The target is a Sel1 repeat family protein from Gammaproteobacteria.

Target sequence: MQNNDMAWNDFYLARRLEWGQGMEPDVARAARLYRRAALRGLPEAQEALAFLYATGQGLVQDESMAAKWFGLAAEQGNCAAQHNLGVMYAEGRGVDRDPAQAVQWFHKAARNGSEVARDWLHDTRQSLREQLADAEQVRSTEG

Starting binder sequence: MTKEEEIRLRYEESYEEFSMRVSKQIRQARKEGLSKEEIAELAKVERQKNREEMRKVVKAIEER

Co-folded model of the target and the binder:
Amino acid sequence: MQNNDMAWNDFYLARRLEWGQGMEPDVARAARLYRRAALRGLPEAQEALAFLYATGQGLVQDESMAAKWFGLAAEQGNCAAQHNLGVMYAEGRGVDRDPAQAVQWFHKAARNGSEVARDWLHDTRQSLREQLADAEQVRSTEG
Amino acid sequence: MTKEEEIRLRYEESYEEFSMRVSKQIRQARKEGLSKEEIAELAKVERQKNREEMRKVVKAIEER
């Protein structure tokens, strides 16, 4: 508990800098503080850092880095990270497109109460069915 | 609950709503064919709006 105090202190200062709470907003500095907290394993900071990478706010956009940081937060049960990692797999952002992986992550996010994940589940499952049907058709025509 | 604790909770709620809203906007923007640069601008504008909304919320809490 006390060993995590520095990560939480960095996270809360990053939040204030990101949103300009009682200070001028400075998203680049927020990103550096999120990174320190994320390296210590705080899933809220990992998710926040990933979102900044995904949108190119305060640092150079890098969807591969976004997917990696979302992955770490998602494995720890962070609902927003599970949802966003699912989107990245569904659309092939920062990772190879993988609707099956996307469905798994949307399922976990939906169990944690995400209405948005349920919307994505419907579309992604249909895309997966179409992808599997196309693969079976190609194999059949090669015979 | 202290005013500081209330403000912190309101910022976390606001962040969750903001994050979900931007994710939906990006999905729609990609379907419409917007560039990465246009999508980044959408996220930037939404962040600025959220800051303004939260400034008002915090002021109201502090004035109680």
């Amino acid at each position: 508990m006390q060993n995590n105090d520095m990560a939480w202190n960095d996270f809360y200062l990053a939040r204030r800098l990101e949103w300009g709470q009682g200070m001028e907003p400075d998203v680049a500095r927020a990103a550096r503080l999120y990174r320190r907290a994320a390296l210590r394993g705080l899933p809220e900071a990992q998710e926040a850092l990933a979102f900044l990478y995904a949108t190119g706010q305060g640092l150079v956009q890098d969807e591969s880095m976004a997917a990696k940081w979302f992955g770490l937060a998602a494995e720890q049960g962070n609902c927003a990270a599970q949802h966003n990692l699912g989107v990245m797999y569904a659309e092939g952002r920062g990772v190879d497109r993988d609707p099956a992986q996307a469905v798994q992550w949307f399922h976990k996010a939906a169990r944690n109460g995400s209405e948005v994940a349920r919307d994505w589940l419907h579309d992604t499952r249909q895309s997966l069915r179409e992808q599997l049907a196309d693969a079976e058709q190609v194999r059949s025509t090669e015979g | 609950m202290t005013k500081e604790e209330e403000i912190r909770l309101r910022y976390e709620e606001s962040y969750e709503e903001f994050s979900m809203r931007v994710s939906k906007q990006i999905r729609q923007a990609r379907k419409e064919g917007l560039s990465k640069e246009e999508i980044a601008e959408l996220a930037k504008v939404e962040r600025q709006k959220n800051r303004e909304e939260m400034r008002k919320v915090v002021k109201a809490i502090e004035e109680r």

All structures and binding outcomes described here were predicted by computation, and none was measured.

The first step made the binder replacements Lys36His/Lys44Ser in helix 2, where the lysines only grazed target Gln61 and Gln57, respectively. The variant was a poorer predicted binder, and the starting design remained the parent. His36 formed a hydrogen bond to Gln61, Ser44 stayed at the fringe of Gln57, and binder Met20 gained contact with target Ala80. These contacts did not explain the loss.

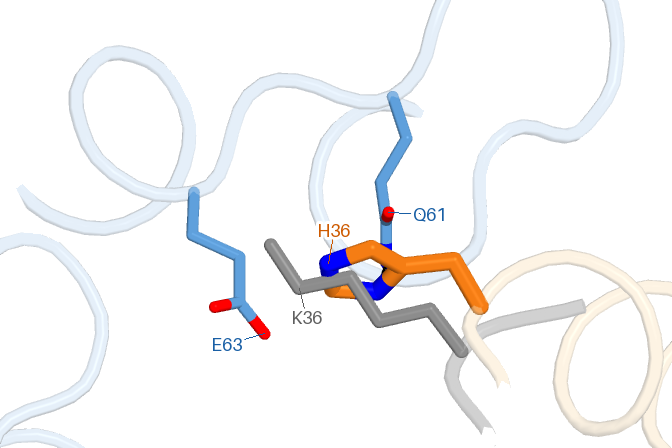
Lys36His near target Gln61 and Glu63, with the old side chain in gray, the new one in orange and target residues in blue. Dashes in these pictures mark polar contacts in a single prediction; the text follows the consensus of the predictions, so the two can differ.

Step 2 introduced Arg27Val/Arg47Tyr. Arg27, in helix 1, lay against target Trp120 and formed a salt bridge with Asp123; Arg47, in helix 2, paired with target Glu18 and touched Trp19 and Gln57. The modelled interaction got stronger, and this variant became the parent. Val27 contacted target Glu91 and Trp120, while Tyr47 hydrogen-bonded to Glu18, kept the other contacts and reached Phe51. An aromatic ring with a polar tip plausibly suited this mixed surface, although either replacement could have supplied the gain.

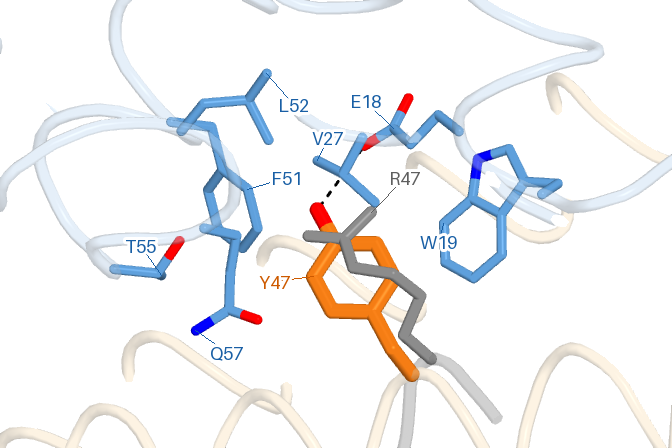
Arg47Tyr among target Glu18, Trp19, Phe51 and Gln57.

In step 3, Tyr11Gln/Val27Trp altered a tyrosine resting on target Trp19 and Gln21, and the valine beside Glu91 and Trp120. The pair was expected to reduce affinity and was dropped. Gln11 hydrogen-bonded to Gln21 but lost Trp19, and Trp27 touched Val87 and Glu91 but not Trp120. Giving up contact with both target tryptophans may have outweighed the additions.

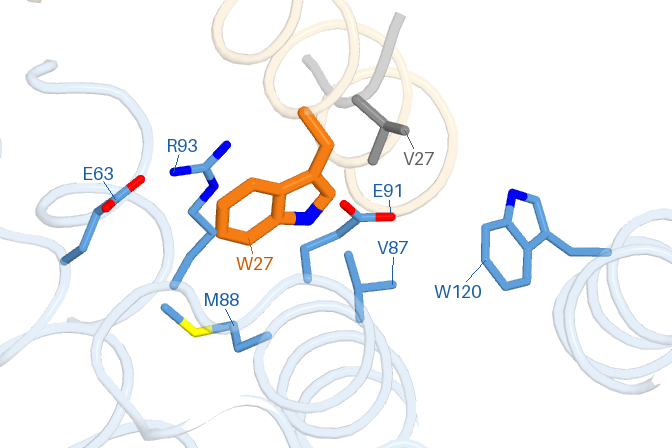
Val27Trp near target Val87, Glu91 and Trp120.

Step 4 tested Ile26Ala/Lys44Leu. Ile26 had only marginal contact with target Thr55 and Arg93, as did Lys44 with Gln57. Predicted binding was much weaker, so the parent stood. The variant could not be placed reliably on the target. Ile26 might have supported the binder's own fold, but the two effects could not be separated.

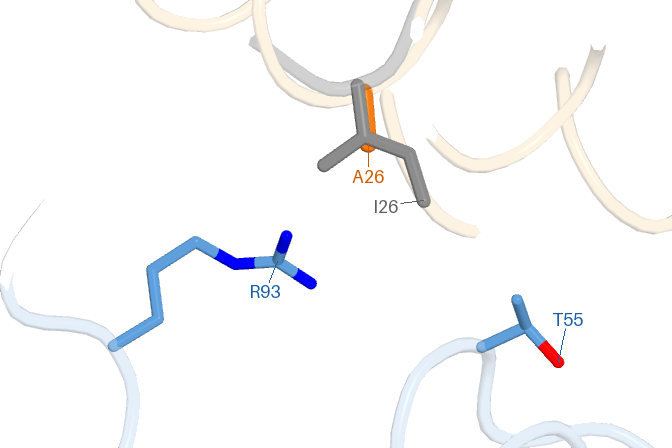
Ile26Ala laid onto the parent's pose, near target Thr55 and Arg93.

Step 5 made the single replacement Ala40Lys, at a helix 2 position with a backbone hydrogen bond to target Gln57. It was expected to enhance affinity and was carried forward. Lys40 preserved that bond and added contact with target Gly56, suggesting that the longer side chain covered more of this loop.

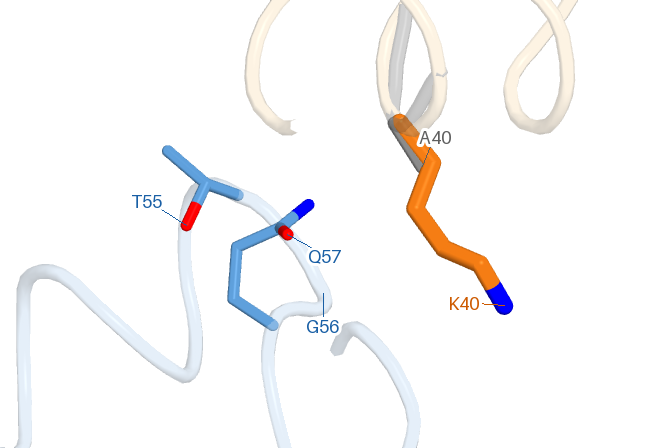
Ala40Lys beside target Thr55, Gly56 and Gln57.

Arg30Phe/Lys36Glu followed in step 6. Arg30 lay against target Arg93 despite their like charges, and Lys36 skimmed Gln61. The modelled interaction weakened, and the parent was kept. Phe30 contacted target Glu63 and Arg93, Glu36 met Gln61, and binder Lys31 gained a salt bridge to target Glu91. Removing an apparent repulsion and adding contacts had not sufficed, for reasons the model left unclear.

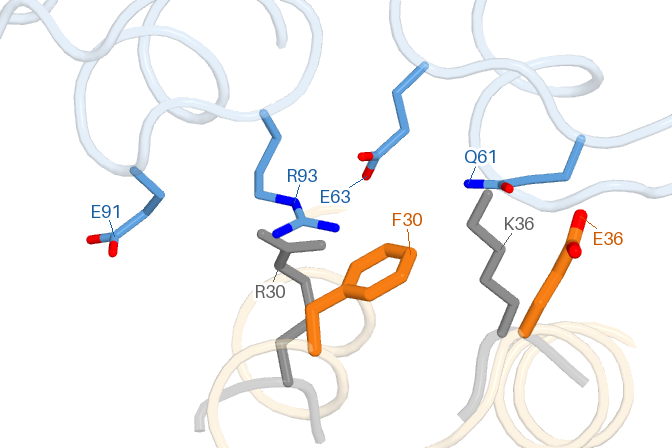
Arg30Phe/Lys36Glu near target Gln61, Glu63, Glu91 and Arg93.

Step 7 combined Met20Leu, at a residue touching target His83, with Lys44Leu at the edge of Gln57. The result was a much poorer predicted binder and was discarded. Both leucines retained the old contacts, leaving no evident cause. Lys44Leu had now appeared in two large losses, which made it suspect without isolating its effect.

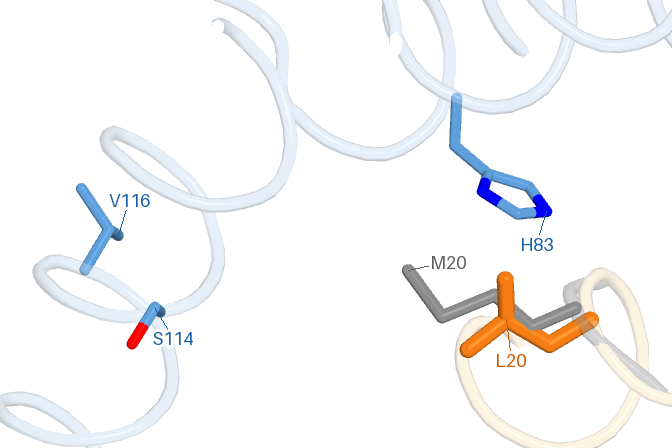
Met20Leu near target His83, Ser114 and Val116.

In step 8, Lys36His/Tyr47Phe changed the lysine bordering target Gln61 and the tyrosine hydrogen-bonded to Glu18. Affinity was expected to fall sharply, and neither replacement was kept. His36 again bonded to Gln61. Phe47 touched the same residues as the tyrosine but lacked the hydroxyl needed to bond to Glu18. That missing bond was a likely contributor, though His36 had also been part of an earlier loss.

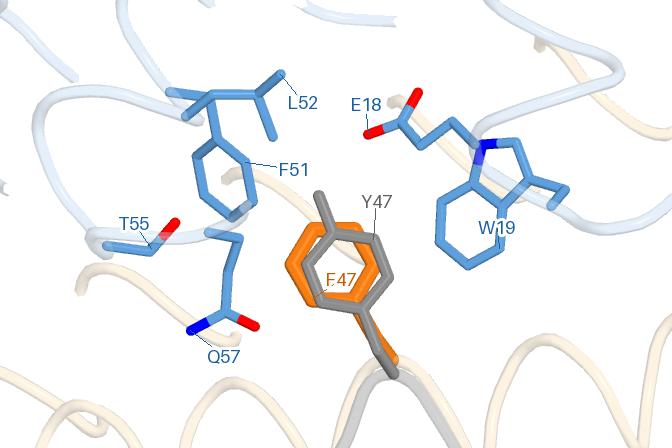
Tyr47Phe among target Glu18, Trp19, Phe51 and Gln57.

Step 9 introduced Glu12Arg/Arg51His. Glu12 formed a salt bridge with target Arg15, while Arg51 hydrogen-bonded to the backbone of target Glu18 and lay across Trp19 and Pro25. The modelled interaction became far weaker, leaving the parent in place. No dependable binding arrangement emerged. Arg12 would have faced another positive charge, and histidine may have been too short to stand in for Arg51.

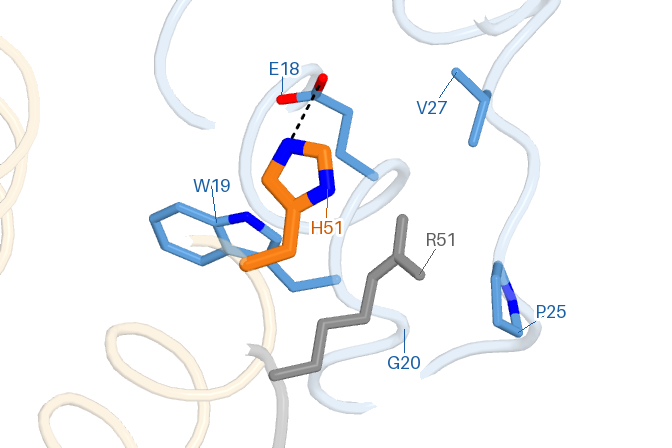
Arg51His near target Glu18, Trp19 and Pro25.

Step 10 made Ser19Ala alone, at a helix 1 residue adjoining target Phe51. This variant was a far poorer predicted binder and was set aside. Ala19 still touched Phe51, so that contact did not account for the difference. The serine hydroxyl may have been needed to complement nearby target Glu47 and Asn84.

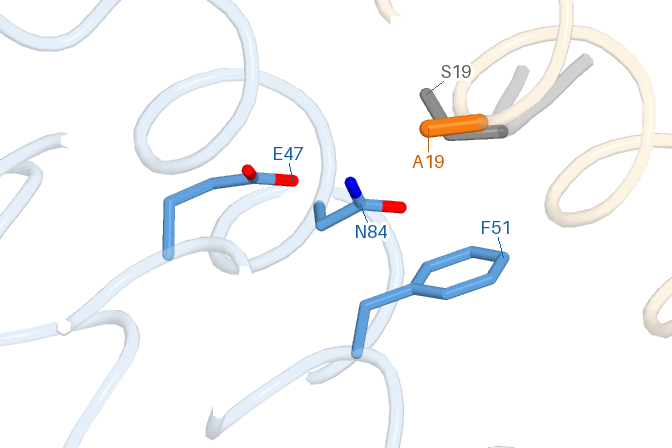
Ser19Ala near target Glu47, Phe51 and Asn84.

In step 11, Tyr11Asp replaced the ring lying on target Trp19 and Gln21. It was expected to reduce affinity greatly, and the tyrosine stayed. The complex could no longer be modelled with confidence. A short, charged side chain was probably a poor cover for Trp19, consistent with the loss of that contact by Gln11 earlier.

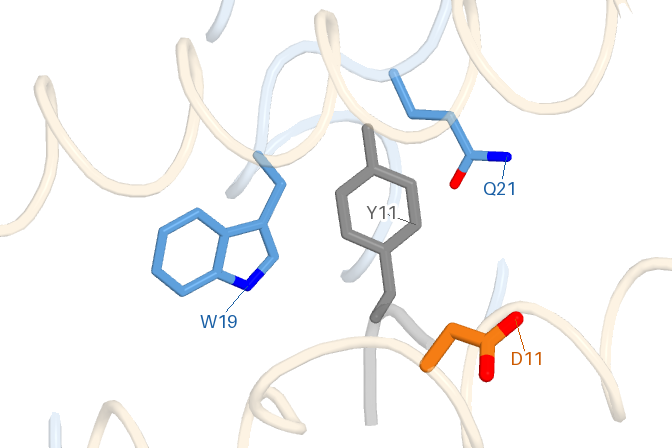
Tyr11Asp laid onto the parent's pose, beside target Trp19 and Gln21.

Step 12 tested Ser23Thr/Ala43Val. Ser23 hydrogen-bonded to target Asn84, and Ala43 rested on Thr55. The variant was a better predicted binder and became the parent. Thr23 kept the bond while fitting against Asn84 and Val87, and Val43 extended to Gln57. Binder Tyr15 and Met20 also gained contact with target Ala48 and Ala80, respectively. Slightly larger side chains apparently filled space without sacrificing existing interactions, though their separate contributions were unknown.

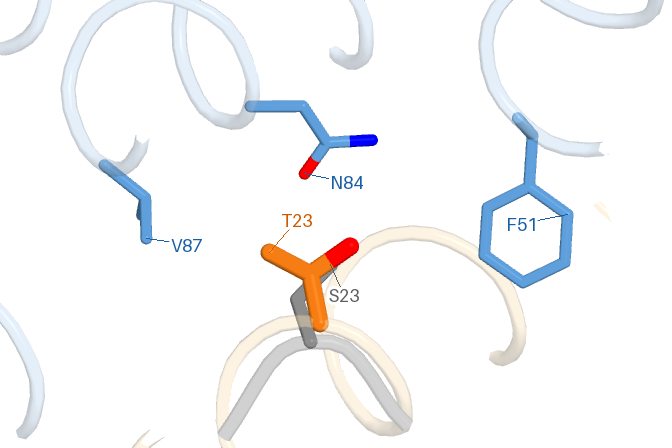
Ser23Thr near target Phe51, Asn84 and Val87.

Step 13 made Lys44Ala/Arg51Ala, shortening the lysine at the margin of target Gln57 and the arginine spanning Glu18, Trp19 and Pro25. The modelled interaction got weaker, and the pair was rejected. Ala44 remained peripheral, Ala51 only brushed Trp19, and binder Tyr15 lost target Ala48. The loss of Arg51's reach and hydrogen bond was the most visible explanation, but a role for Lys44 could not be excluded.

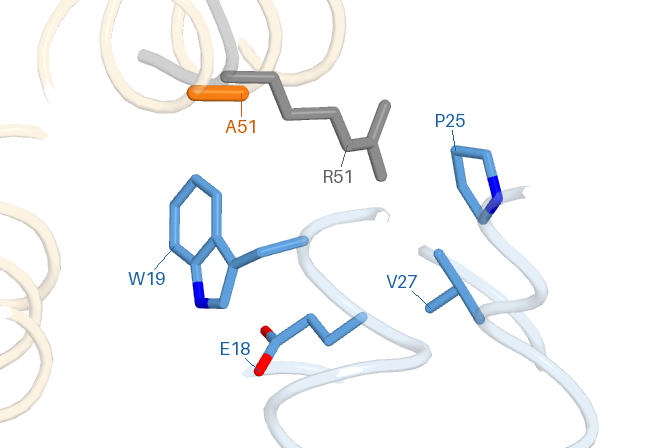
Arg51Ala near target Glu18, Trp19 and Pro25.

Step 14 introduced Arg8Ile/Tyr15Gln in helix 1. Arg8 touched target Tyr12, while Tyr15 sat among target Arg15, Trp19, Glu47 and Ala48 and hydrogen-bonded to Glu47. Predicted affinity dropped steeply, so the parent was retained. The variant had no reliable placement on the target. Glutamine probably could not fill the space of the tyrosine ring, although Arg8Ile may also have mattered.

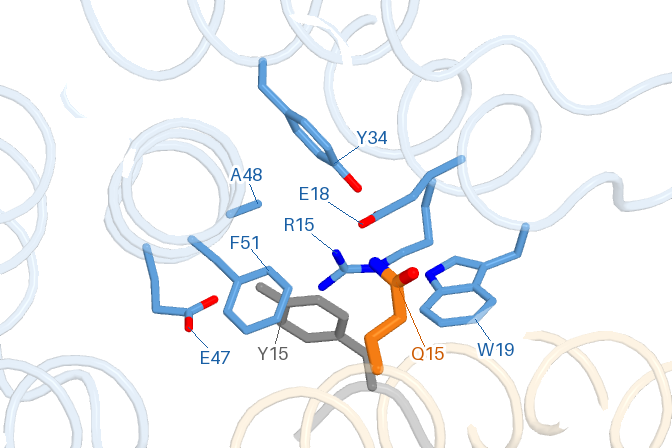
Tyr15Gln laid onto the parent's pose, among target Arg15, Trp19, Glu47 and Ala48.

In step 15, Lys36Asp reversed the charge of the residue skirting target Gln61. Predicted binding was essentially unchanged, and the parent kept its lysine. Asp36 made no consistent target contact, and binder Tyr15 lost target Ala48. Position 36 appeared to contribute little directly.

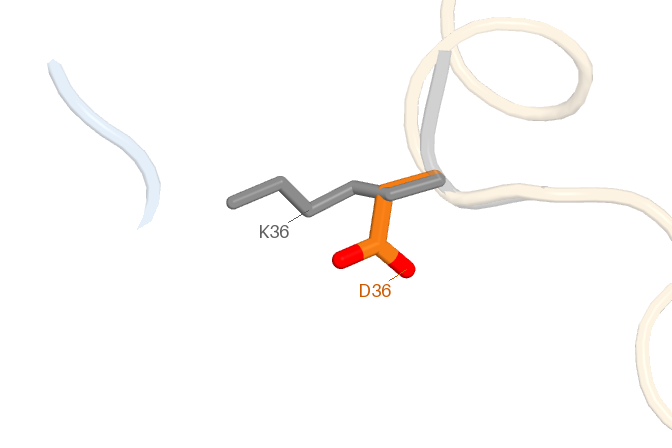
Lys36Asp with the old binder laid onto the new pose and no target residue close enough to be drawn.

Step 16 combined Ser19Met/Asn50Phe. In this parent, Ser19 hydrogen-bonded to target Glu47 and Asn84 as well as touching Phe51, and Asn50 lay against target Trp19. The modelled interaction was much weaker, and the variant was dropped. Its position on the target was uncertain. Methionine, like alanine, lacked the serine hydroxyl, and either bulky newcomer might have crowded the interface.

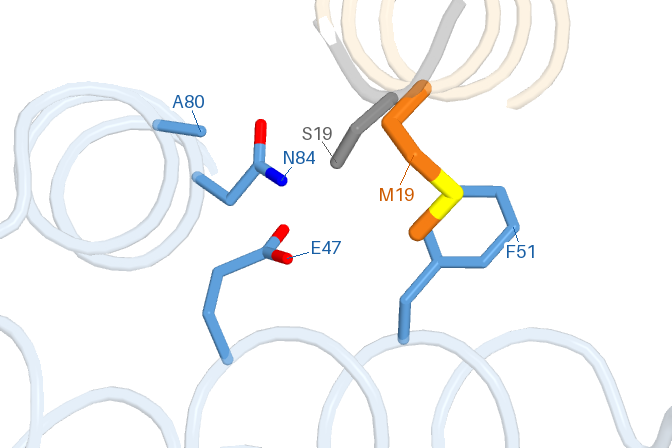
Ser19Met laid onto the parent's pose, near target Glu47, Phe51, Ala80 and Asn84.

The best design was the one from step 12, carrying Ser23Thr/Arg27Val/Ala40Lys/Ala43Val/Arg47Tyr. It was a far better predicted binder than the starting design, and its interface was modelled with confidence.

Final binder sequence: MTKEEEIRLRYEESYEEFSMRVTKQIVQARKEGLSKEEIKELVKVEYQKNREEMRKVVKAIEER

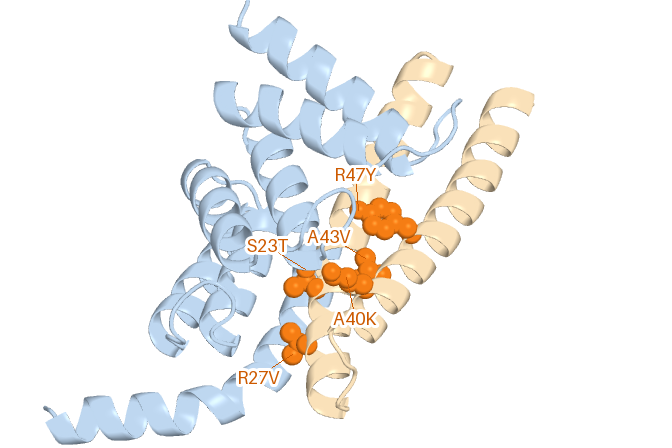
The final complex, with the target in pale blue, the binder in pale orange and the side chains that differ from the start as orange spheres.

Overall, the predictions favored aromatic coverage of target Trp19 and Phe51, supplied by binder Tyr11, Tyr15, Phe18 and Tyr47, with the hydroxyls of Tyr15 and Tyr47 available to target Glu47 and Glu18. They favored small hydroxyl side chains at binder positions 19 and 23 near target Asn84, and valine at 43 and lysine at 40 along the target's Thr55 to Gln57 stretch. The best design also kept Glu12 opposite target Arg15 and the long Arg51 reaching the Glu18 backbone, while position 36 seemed peripheral.

The clearest changes to avoid were removing the Ser19 hydroxyl and replacing the Tyr11 ring with aspartate, each of which alone caused a large predicted loss. Paired replacements also argued for caution in shortening Tyr15 or Arg51, removing the Tyr47 hydroxyl, reversing the charge at 12, or replacing Lys44.